Scientist: The target is a Pseudomonas spore coat protein U domain-containing protein: MKTFFALSLTSLILATGEASAACTNITNTYSGTVPANSYVIAQGPFTVTGANGCRQANISSTIAPIGAGAPPKLFIDRLTGSAWTEVSGGTGRTASALGQLGTYRVRHVNNLNVSRQYSGTTRYGK

The starting binder is a nanobody: QLQLVETGGGLVKPGGSLRLSCVVSGFLLNKYIMAWVRQAPGKELEWVSTIDPSGSNTYYEDSVRGRFTISTDNAKNTLYLQMSSLKPEDTAVYYCARERYDSSRRIYLLTPWGQGTQVTVSS

This is the structural model for those sequences.
Amino acid sequence: MKTFFALSLTSLILATGEASAACTNITNTYSGTVPANSYVIAQGPFTVTGANGCRQANISSTIAPIGAGAPPKLFIDRLTGSAWTEVSGGTGRTASALGQLGTYRVRHVNNLNVSRQYSGTTRYGK
Amino acid sequence: QLQLVETGGGLVKPGGSLRLSCVVSGFLLNKYIMAWVRQAPGKELEWVSTIDPSGSNTYYEDSVRGRFTISTDNAKNTLYLQMSSLKPEDTAVYYCARERYDSSRRIYLLTPWGQGTQVTVSS
């Protein structure tokens, strides 16, 4: 009785350098002013696509006041068609979004009757 | 009464250039975020470019960045889009729009108000 050795042909997995473009983290720090009863786009729009190796949007943003009082309100929006829809924010000094690929922005809102100064930082993969 | 009138479209070959103009009446464009949007046949409106009220901050959809330039002339209350290196994919009706908050839907909407101007890029 002879043992048959099945030659296991291990697939030569060539390390095909699938150059997956790495999803690069970008950090931007900025300052500005939001006029009374108005808003500004503090960061973006910017687009997160799969072509750069990003599997999802991963965005974080912070705001701080310049001067006394609370900073402007902080929001992250996503573009759908011709509309910007809020996906994060409205409370506190931080906002984050983890979700669909697409075009995003950071919006600062001032509901007071006086202008408000701010500083901020936004980090995102692109 | 609000009125936005777009002009400057036409038929051009790939690689060509056009300058679109949007004359605004009924409001001061330097009080609002202004934008260009476009609609290709059978497609939804697509955002192209945005300029803030100061005129200093400009933003572009990725496919047009480096080819299109948005600007304003506040004395003429006019918004411009300088387009260069035009491609067949840029074929659309172009509208200028004001960004507005829609409180019923809780969204920021770019609503075209004019008839638009046709841009056709074809060899």

How does it sit?

Colleague: The structures and binding effects here are all computed, not measured. Numbering sequentially along each chain, the binder's CDR3 pairs its backbone with target Ser82 and Trp84 and reaches target Tyr39, Arg105 and Arg107. CDR1 rests against target Tyr39 and Ile41, and CDR2 meets target Ile41 and Pro45.

Scientist: In the binder, do histidines in place of Tyr108 and Leu109 strengthen or weaken predicted binding?

Colleague: They weaken it greatly, leaving no reliable pose. Tyr108 normally lies against target Tyr39, Trp84 and Arg107, hydrogen-bonding to the arginine, while Leu109 touches target Ala83. Histidine may be too polar for either role.

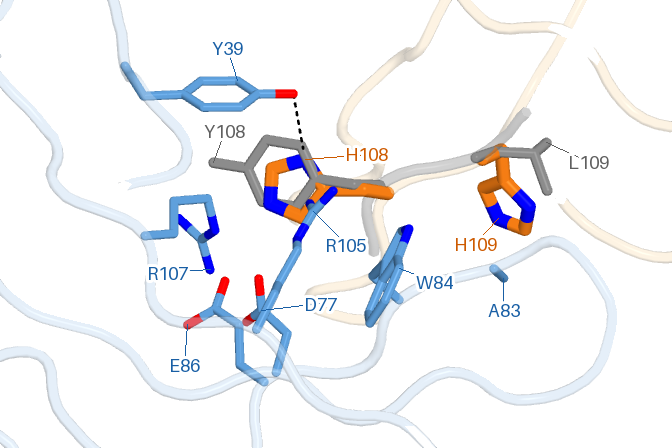
Histidines in place of Tyr108 and Leu109, with old side chains gray, new ones orange, and target residues including Tyr39, Ala83 and Trp84 blue. Dashes in these pictures mark polar contacts in a single prediction; the discussion ignores those that don't recur across predictions.

Scientist: How do tyrosine in place of Glu99 and leucine in place of Tyr108 affect the bound state?

Colleague: The modelled complex is strongly destabilised and its arrangement uncertain. Glu99 ordinarily hydrogen-bonds to target Tyr39 and forms a salt bridge with target Arg105. Losing that charge or the ring at 108 could be responsible.

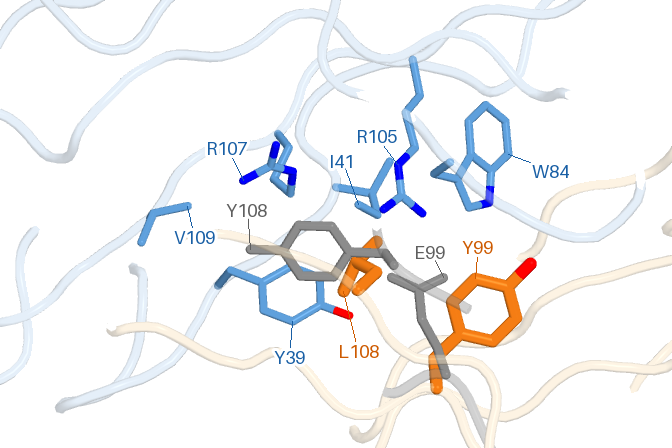
Tyrosine in place of Glu99 and leucine in place of Tyr108, overlaid on the earlier pose by target Tyr39 and Arg105.

Scientist: Do isoleucine in place of Tyr59 and phenylalanine in place of Tyr108 gain affinity?

Colleague: No, predicted affinity falls sharply, without a trustworthy pose. Both hydroxyls disappear, possibly costing Tyr59's hydrogen bond to the target's Ile41 backbone and Tyr108's to target Arg107.

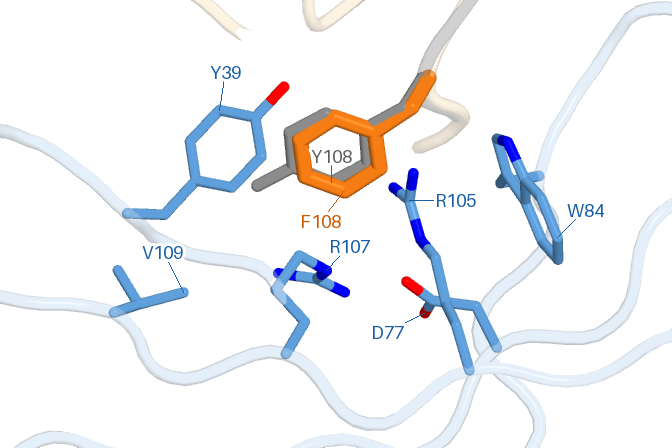
Phenylalanine in place of Tyr108, near target Tyr39, Trp84 and Arg107.

Scientist: Does valine in place of Glu99 strengthen or weaken binding?

Colleague: It is predicted to weaken it severely, and no dependable pose emerges. This single mutation shows that Glu99 matters, probably because valine can neither pair with target Arg105 nor hydrogen-bond to target Tyr39.

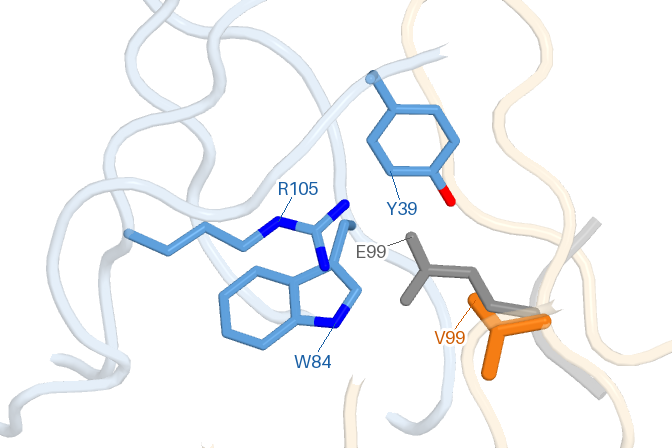
Valine in place of Glu99, overlaid on the earlier pose by target Tyr39 and Arg105.

Scientist: What happens to the complex with aspartate in place of Tyr108 and threonine in place of Leu109?

Colleague: It is predicted to be far less stable, with no clear placement. Aspartate could in principle attract target Arg107, but both mutations remove nonpolar surface that presumably helps cover target Ala83 and Trp84.

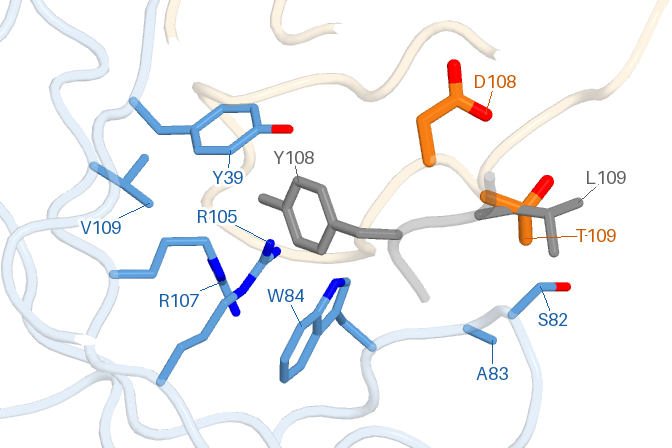
Aspartate in place of Tyr108 and threonine in place of Leu109, overlaid on the earlier pose by target Ala83, Trp84 and Arg107.

Scientist: Does affinity improve with phenylalanine in place of Glu99 and glutamine in place of Ile107?

Colleague: No, computed affinity drops steeply and the pose is unresolved. Ile107 originally touches target Thr85, but losing Glu99's salt bridge could be explanation enough.

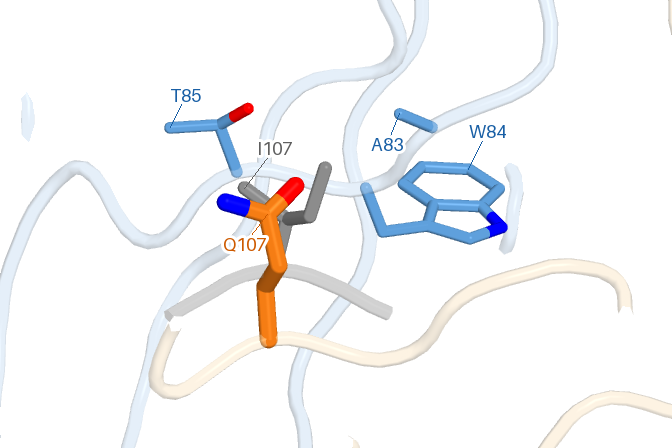
Glutamine in place of Ile107, overlaid on the earlier pose by target Ala83, Trp84 and Thr85.

Scientist: Is binding stronger or weaker with phenylalanine in place of Ile33?

Colleague: It is predicted to be stronger, and this mutant becomes the working design. Both side chains contact target Tyr39 and Ile41, but the ring probably fills that patch better. Binder Leu110 also gains contact with target Trp84.

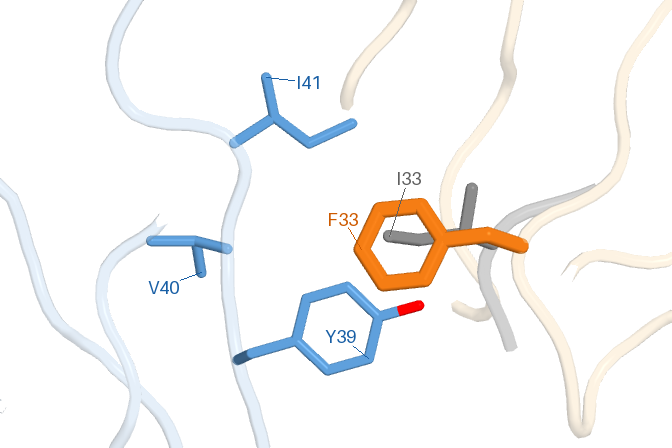
Phenylalanine in place of Ile33, near target Tyr39 and Ile41.

Scientist: How does the bound state respond to proline in place of Phe33 and asparagine in place of Tyr108?

Colleague: It is heavily destabilised in the prediction, with no convincing pose. Both rings resting on target Tyr39 are removed, and the smaller replacements probably cannot cover it.

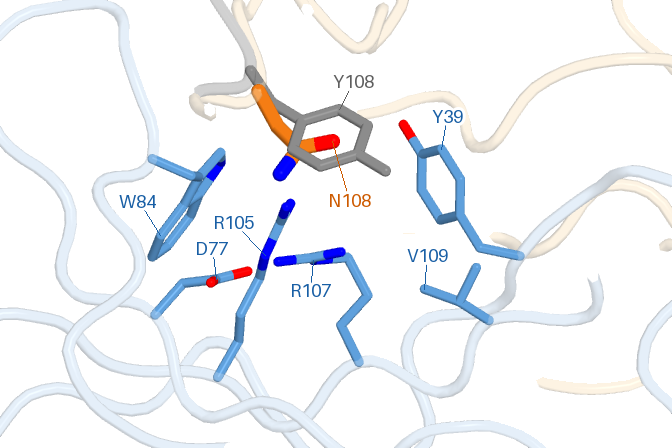
Asparagine in place of Tyr108, near target Tyr39, Trp84 and Arg107.

Scientist: Do phenylalanine in place of Tyr59 and leucine in place of Ile107 raise affinity?

Colleague: Yes, predicted affinity improves, and both join the working design. Position 59 loses its hydrogen bond but nestles against target Ile41 and Pro45. Position 107 trades target Thr85 for Ala83, and binder Arg106 gains a salt bridge with target Glu86. Neither mutation can be credited alone.

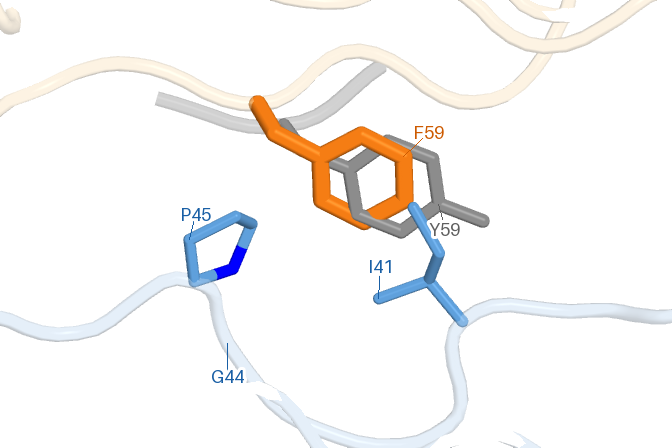
Phenylalanine in place of Tyr59, near target Ile41 and Pro45.

Scientist: Do valine in place of Thr50 and isoleucine in place of Glu99 tighten or loosen binding?

Colleague: They are predicted to loosen it greatly, leaving the placement doubtful. Thr50 only grazes target Ile41, so the missing carboxylate at 99 is the likelier cause.

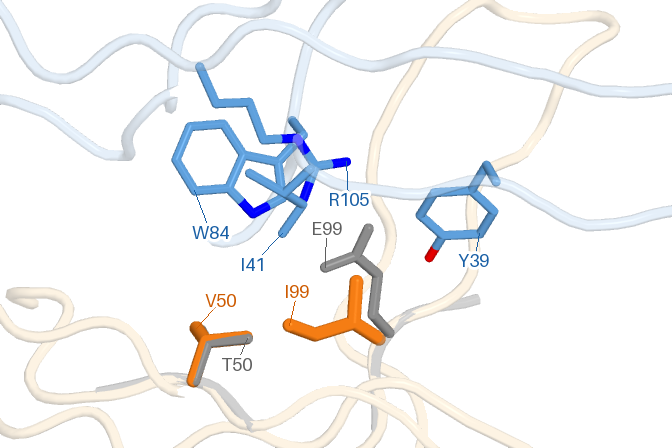
Valine in place of Thr50 and isoleucine in place of Glu99, overlaid on the earlier pose by target Ile41 and Arg105.

Scientist: What do tyrosine in place of Phe33 and asparagine in place of Phe59 do to the complex?

Colleague: They stabilise the modelled complex, and both enter the working design. Tyr33 keeps the ring's contacts, adds target Val40 and hydrogen-bonds to the target's Ile41 backbone. Asn59 exchanges nonpolar contacts for hydrogen bonds to the backbone of target Gly44 and Pro45. Binder Glu99 gains a hydrogen bond to target Trp84, while binder Arg106 loses its salt bridge. Satisfying exposed backbone groups plausibly explains the joint gain.

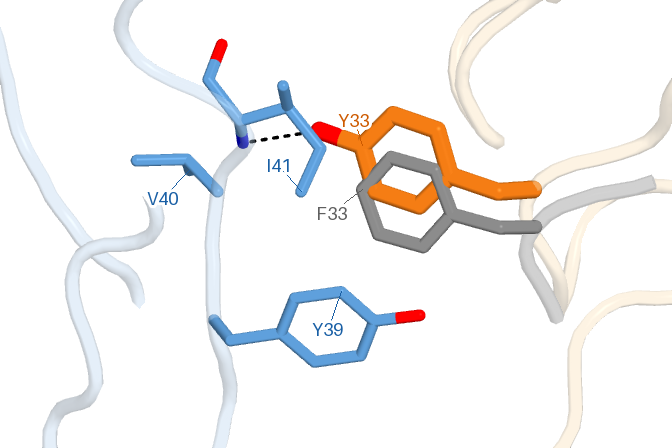
Tyrosine in place of Phe33, near target Tyr39, Val40 and Ile41.

Scientist: Is affinity gained with isoleucine in place of Leu107 and histidine in place of Leu109?

Colleague: No, predicted affinity is about the same, so the leucines stay. Both rest on target Ala83, whereas their replacements merely brush that stretch, suggesting these contacts contribute little.

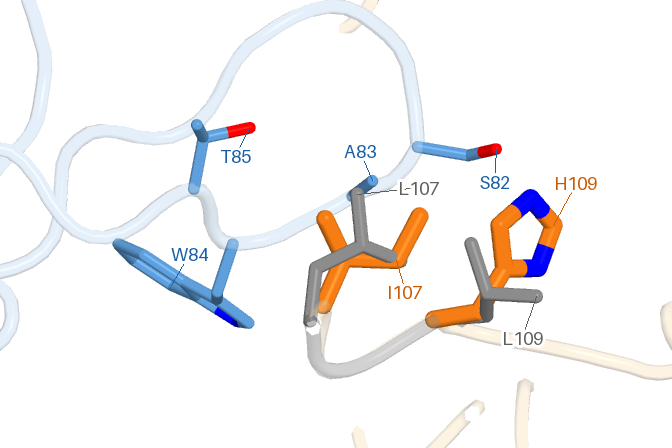
Isoleucine in place of Leu107 and histidine in place of Leu109, near target Ser82 through Thr85.

Scientist: Do glutamate in place of Thr50 and aspartate in place of Leu110 strengthen or weaken binding?

Colleague: Predicted binding is much weaker, with no credible pose. Thr50 skims target Pro45, while Leu110 lies against target Ser82, paired backbone to backbone. Burying a charge at either spot may be costly.

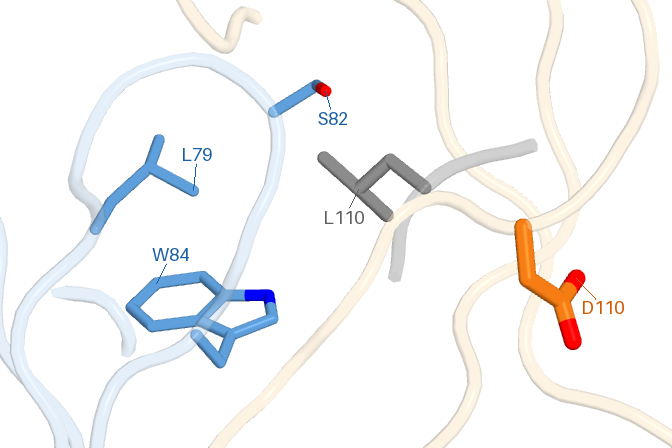
Aspartate in place of Leu110, overlaid on the earlier pose by target Leu79, Ser82 and Trp84.

Scientist: How does the bound state fare with phenylalanines in place of Asn59 and Leu110?

Colleague: It is predicted to be greatly destabilised. Phe59 touches target Gly44 and Pro45 without asparagine's hydrogen bonds. Phe110 keeps the backbone pairing and reaches target Trp84, but binder Trp113 loses target Ser82. Since an earlier working design accommodates Phe59, crowding at 110 may contribute.

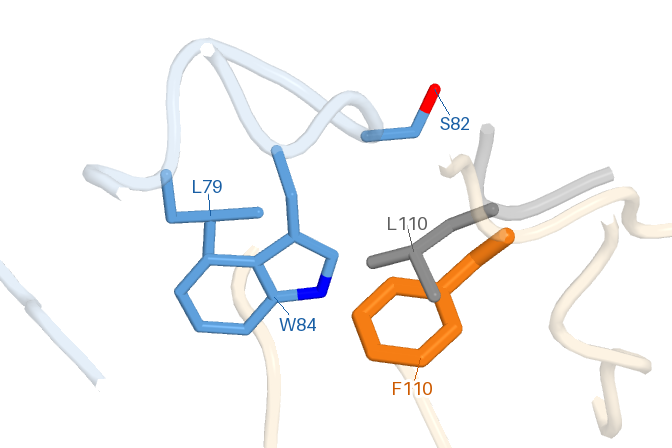
Phenylalanine in place of Leu110, near target Leu79, Ser82 and Trp84.

Scientist: Do isoleucine in place of Tyr33 and leucine in place of Glu99 increase affinity?

Colleague: No, expected affinity plunges and the pose becomes unreliable. Neither side chain can hydrogen-bond, so the polar links to target Tyr39, Ile41, Trp84 and Arg105 are presumably forfeited.

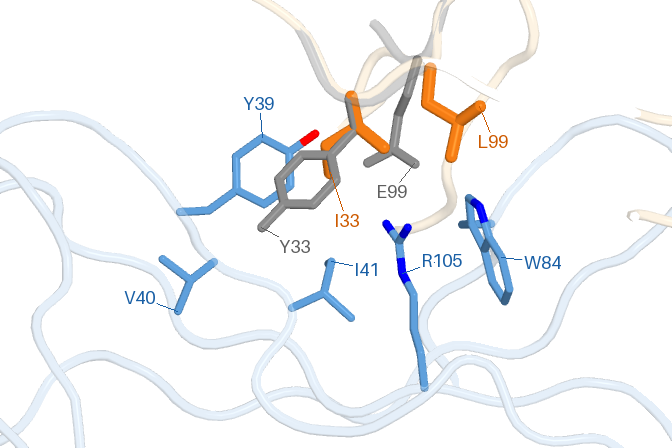
Isoleucine in place of Tyr33 and leucine in place of Glu99, overlaid on the earlier pose by target Tyr39, Ile41 and Arg105.

Scientist: Is binding tighter or looser with glycine in place of Asn30 and proline in place of Tyr33?

Colleague: It is predicted to be far looser, and the binder shifts. Asn30 and its replacement make no consistent contact. Pro33 keeps only target Tyr39, losing Val40 and Ile41, which makes it the likelier cause, though either mutation could reshape the loop.

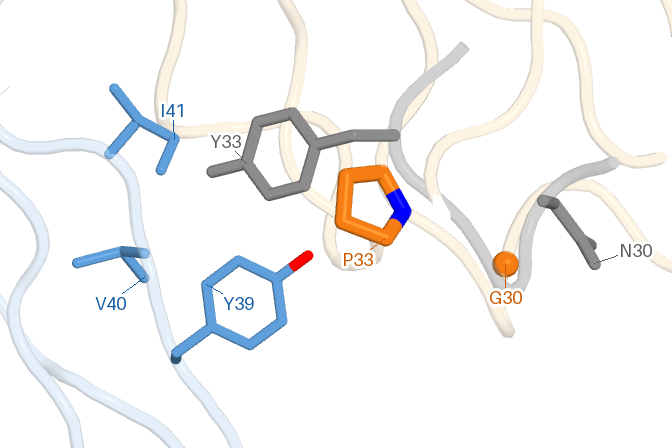
Glycine in place of Asn30 and proline in place of Tyr33, with target Tyr39, Val40 and Ile41.

Scientist: How do isoleucine in place of Tyr33 and alanine in place of Leu107 affect the complex?

Colleague: The modelled complex is destabilised. Ile33 retains target Tyr39 and Ile41 but lacks the backbone hydrogen bond, and Ala107 hardly reaches target Ala83. Hydrogen bonds from binder Asn59 to target Gly44 and binder Glu99 to target Trp84 also vanish, and new framework contacts apparently cannot compensate.

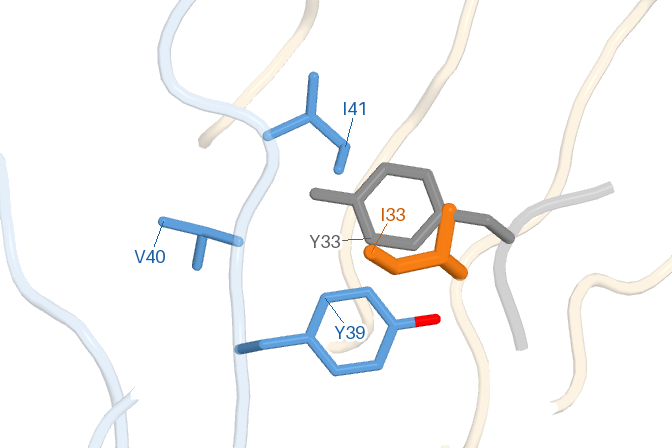
Isoleucine in place of Tyr33, near target Tyr39, Val40 and Ile41.

Scientist: Which design is best overall?

Colleague: The one carrying Tyr33, Asn59 and Leu107, which has a confidently modelled interface and is predicted to bind far better than the start: QLQLVETGGGLVKPGGSLRLSCVVSGFLLNKYYMAWVRQAPGKELEWVSTIDPSGSNTNYEDSVRGRFTISTDNAKNTLYLQMSSLKPEDTAVYYCARERYDSSRRLYLLTPWGQGTQVTVSS

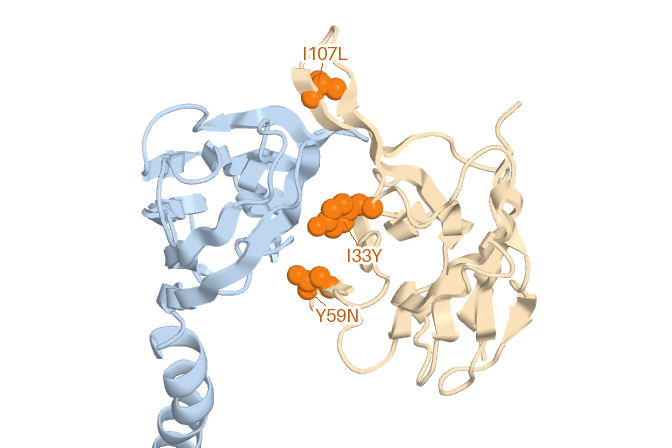
The final complex, with the target pale blue, the binder pale orange and side chains differing from the start as orange spheres.

Scientist: What does this target want from a binder?

Colleague: The predictions favor glutamate at 99, facing target Tyr39 and Arg105, and tyrosine at 108, against target Trp84 and Arg107, although 108 is only ever changed alongside another position. They favor an aromatic ring at 33, best as tyrosine together with asparagine at 59, both bonding to the target's backbone. Leucine suits 110, beside target Ser82, while 107 and 109 appear more tolerant. They argue against hydrophobic replacements for Glu99 and, on evidence from paired mutations, against replacing Tyr108, proline at 33, acidic residues at 50 and 110, and a bulky ring at 110.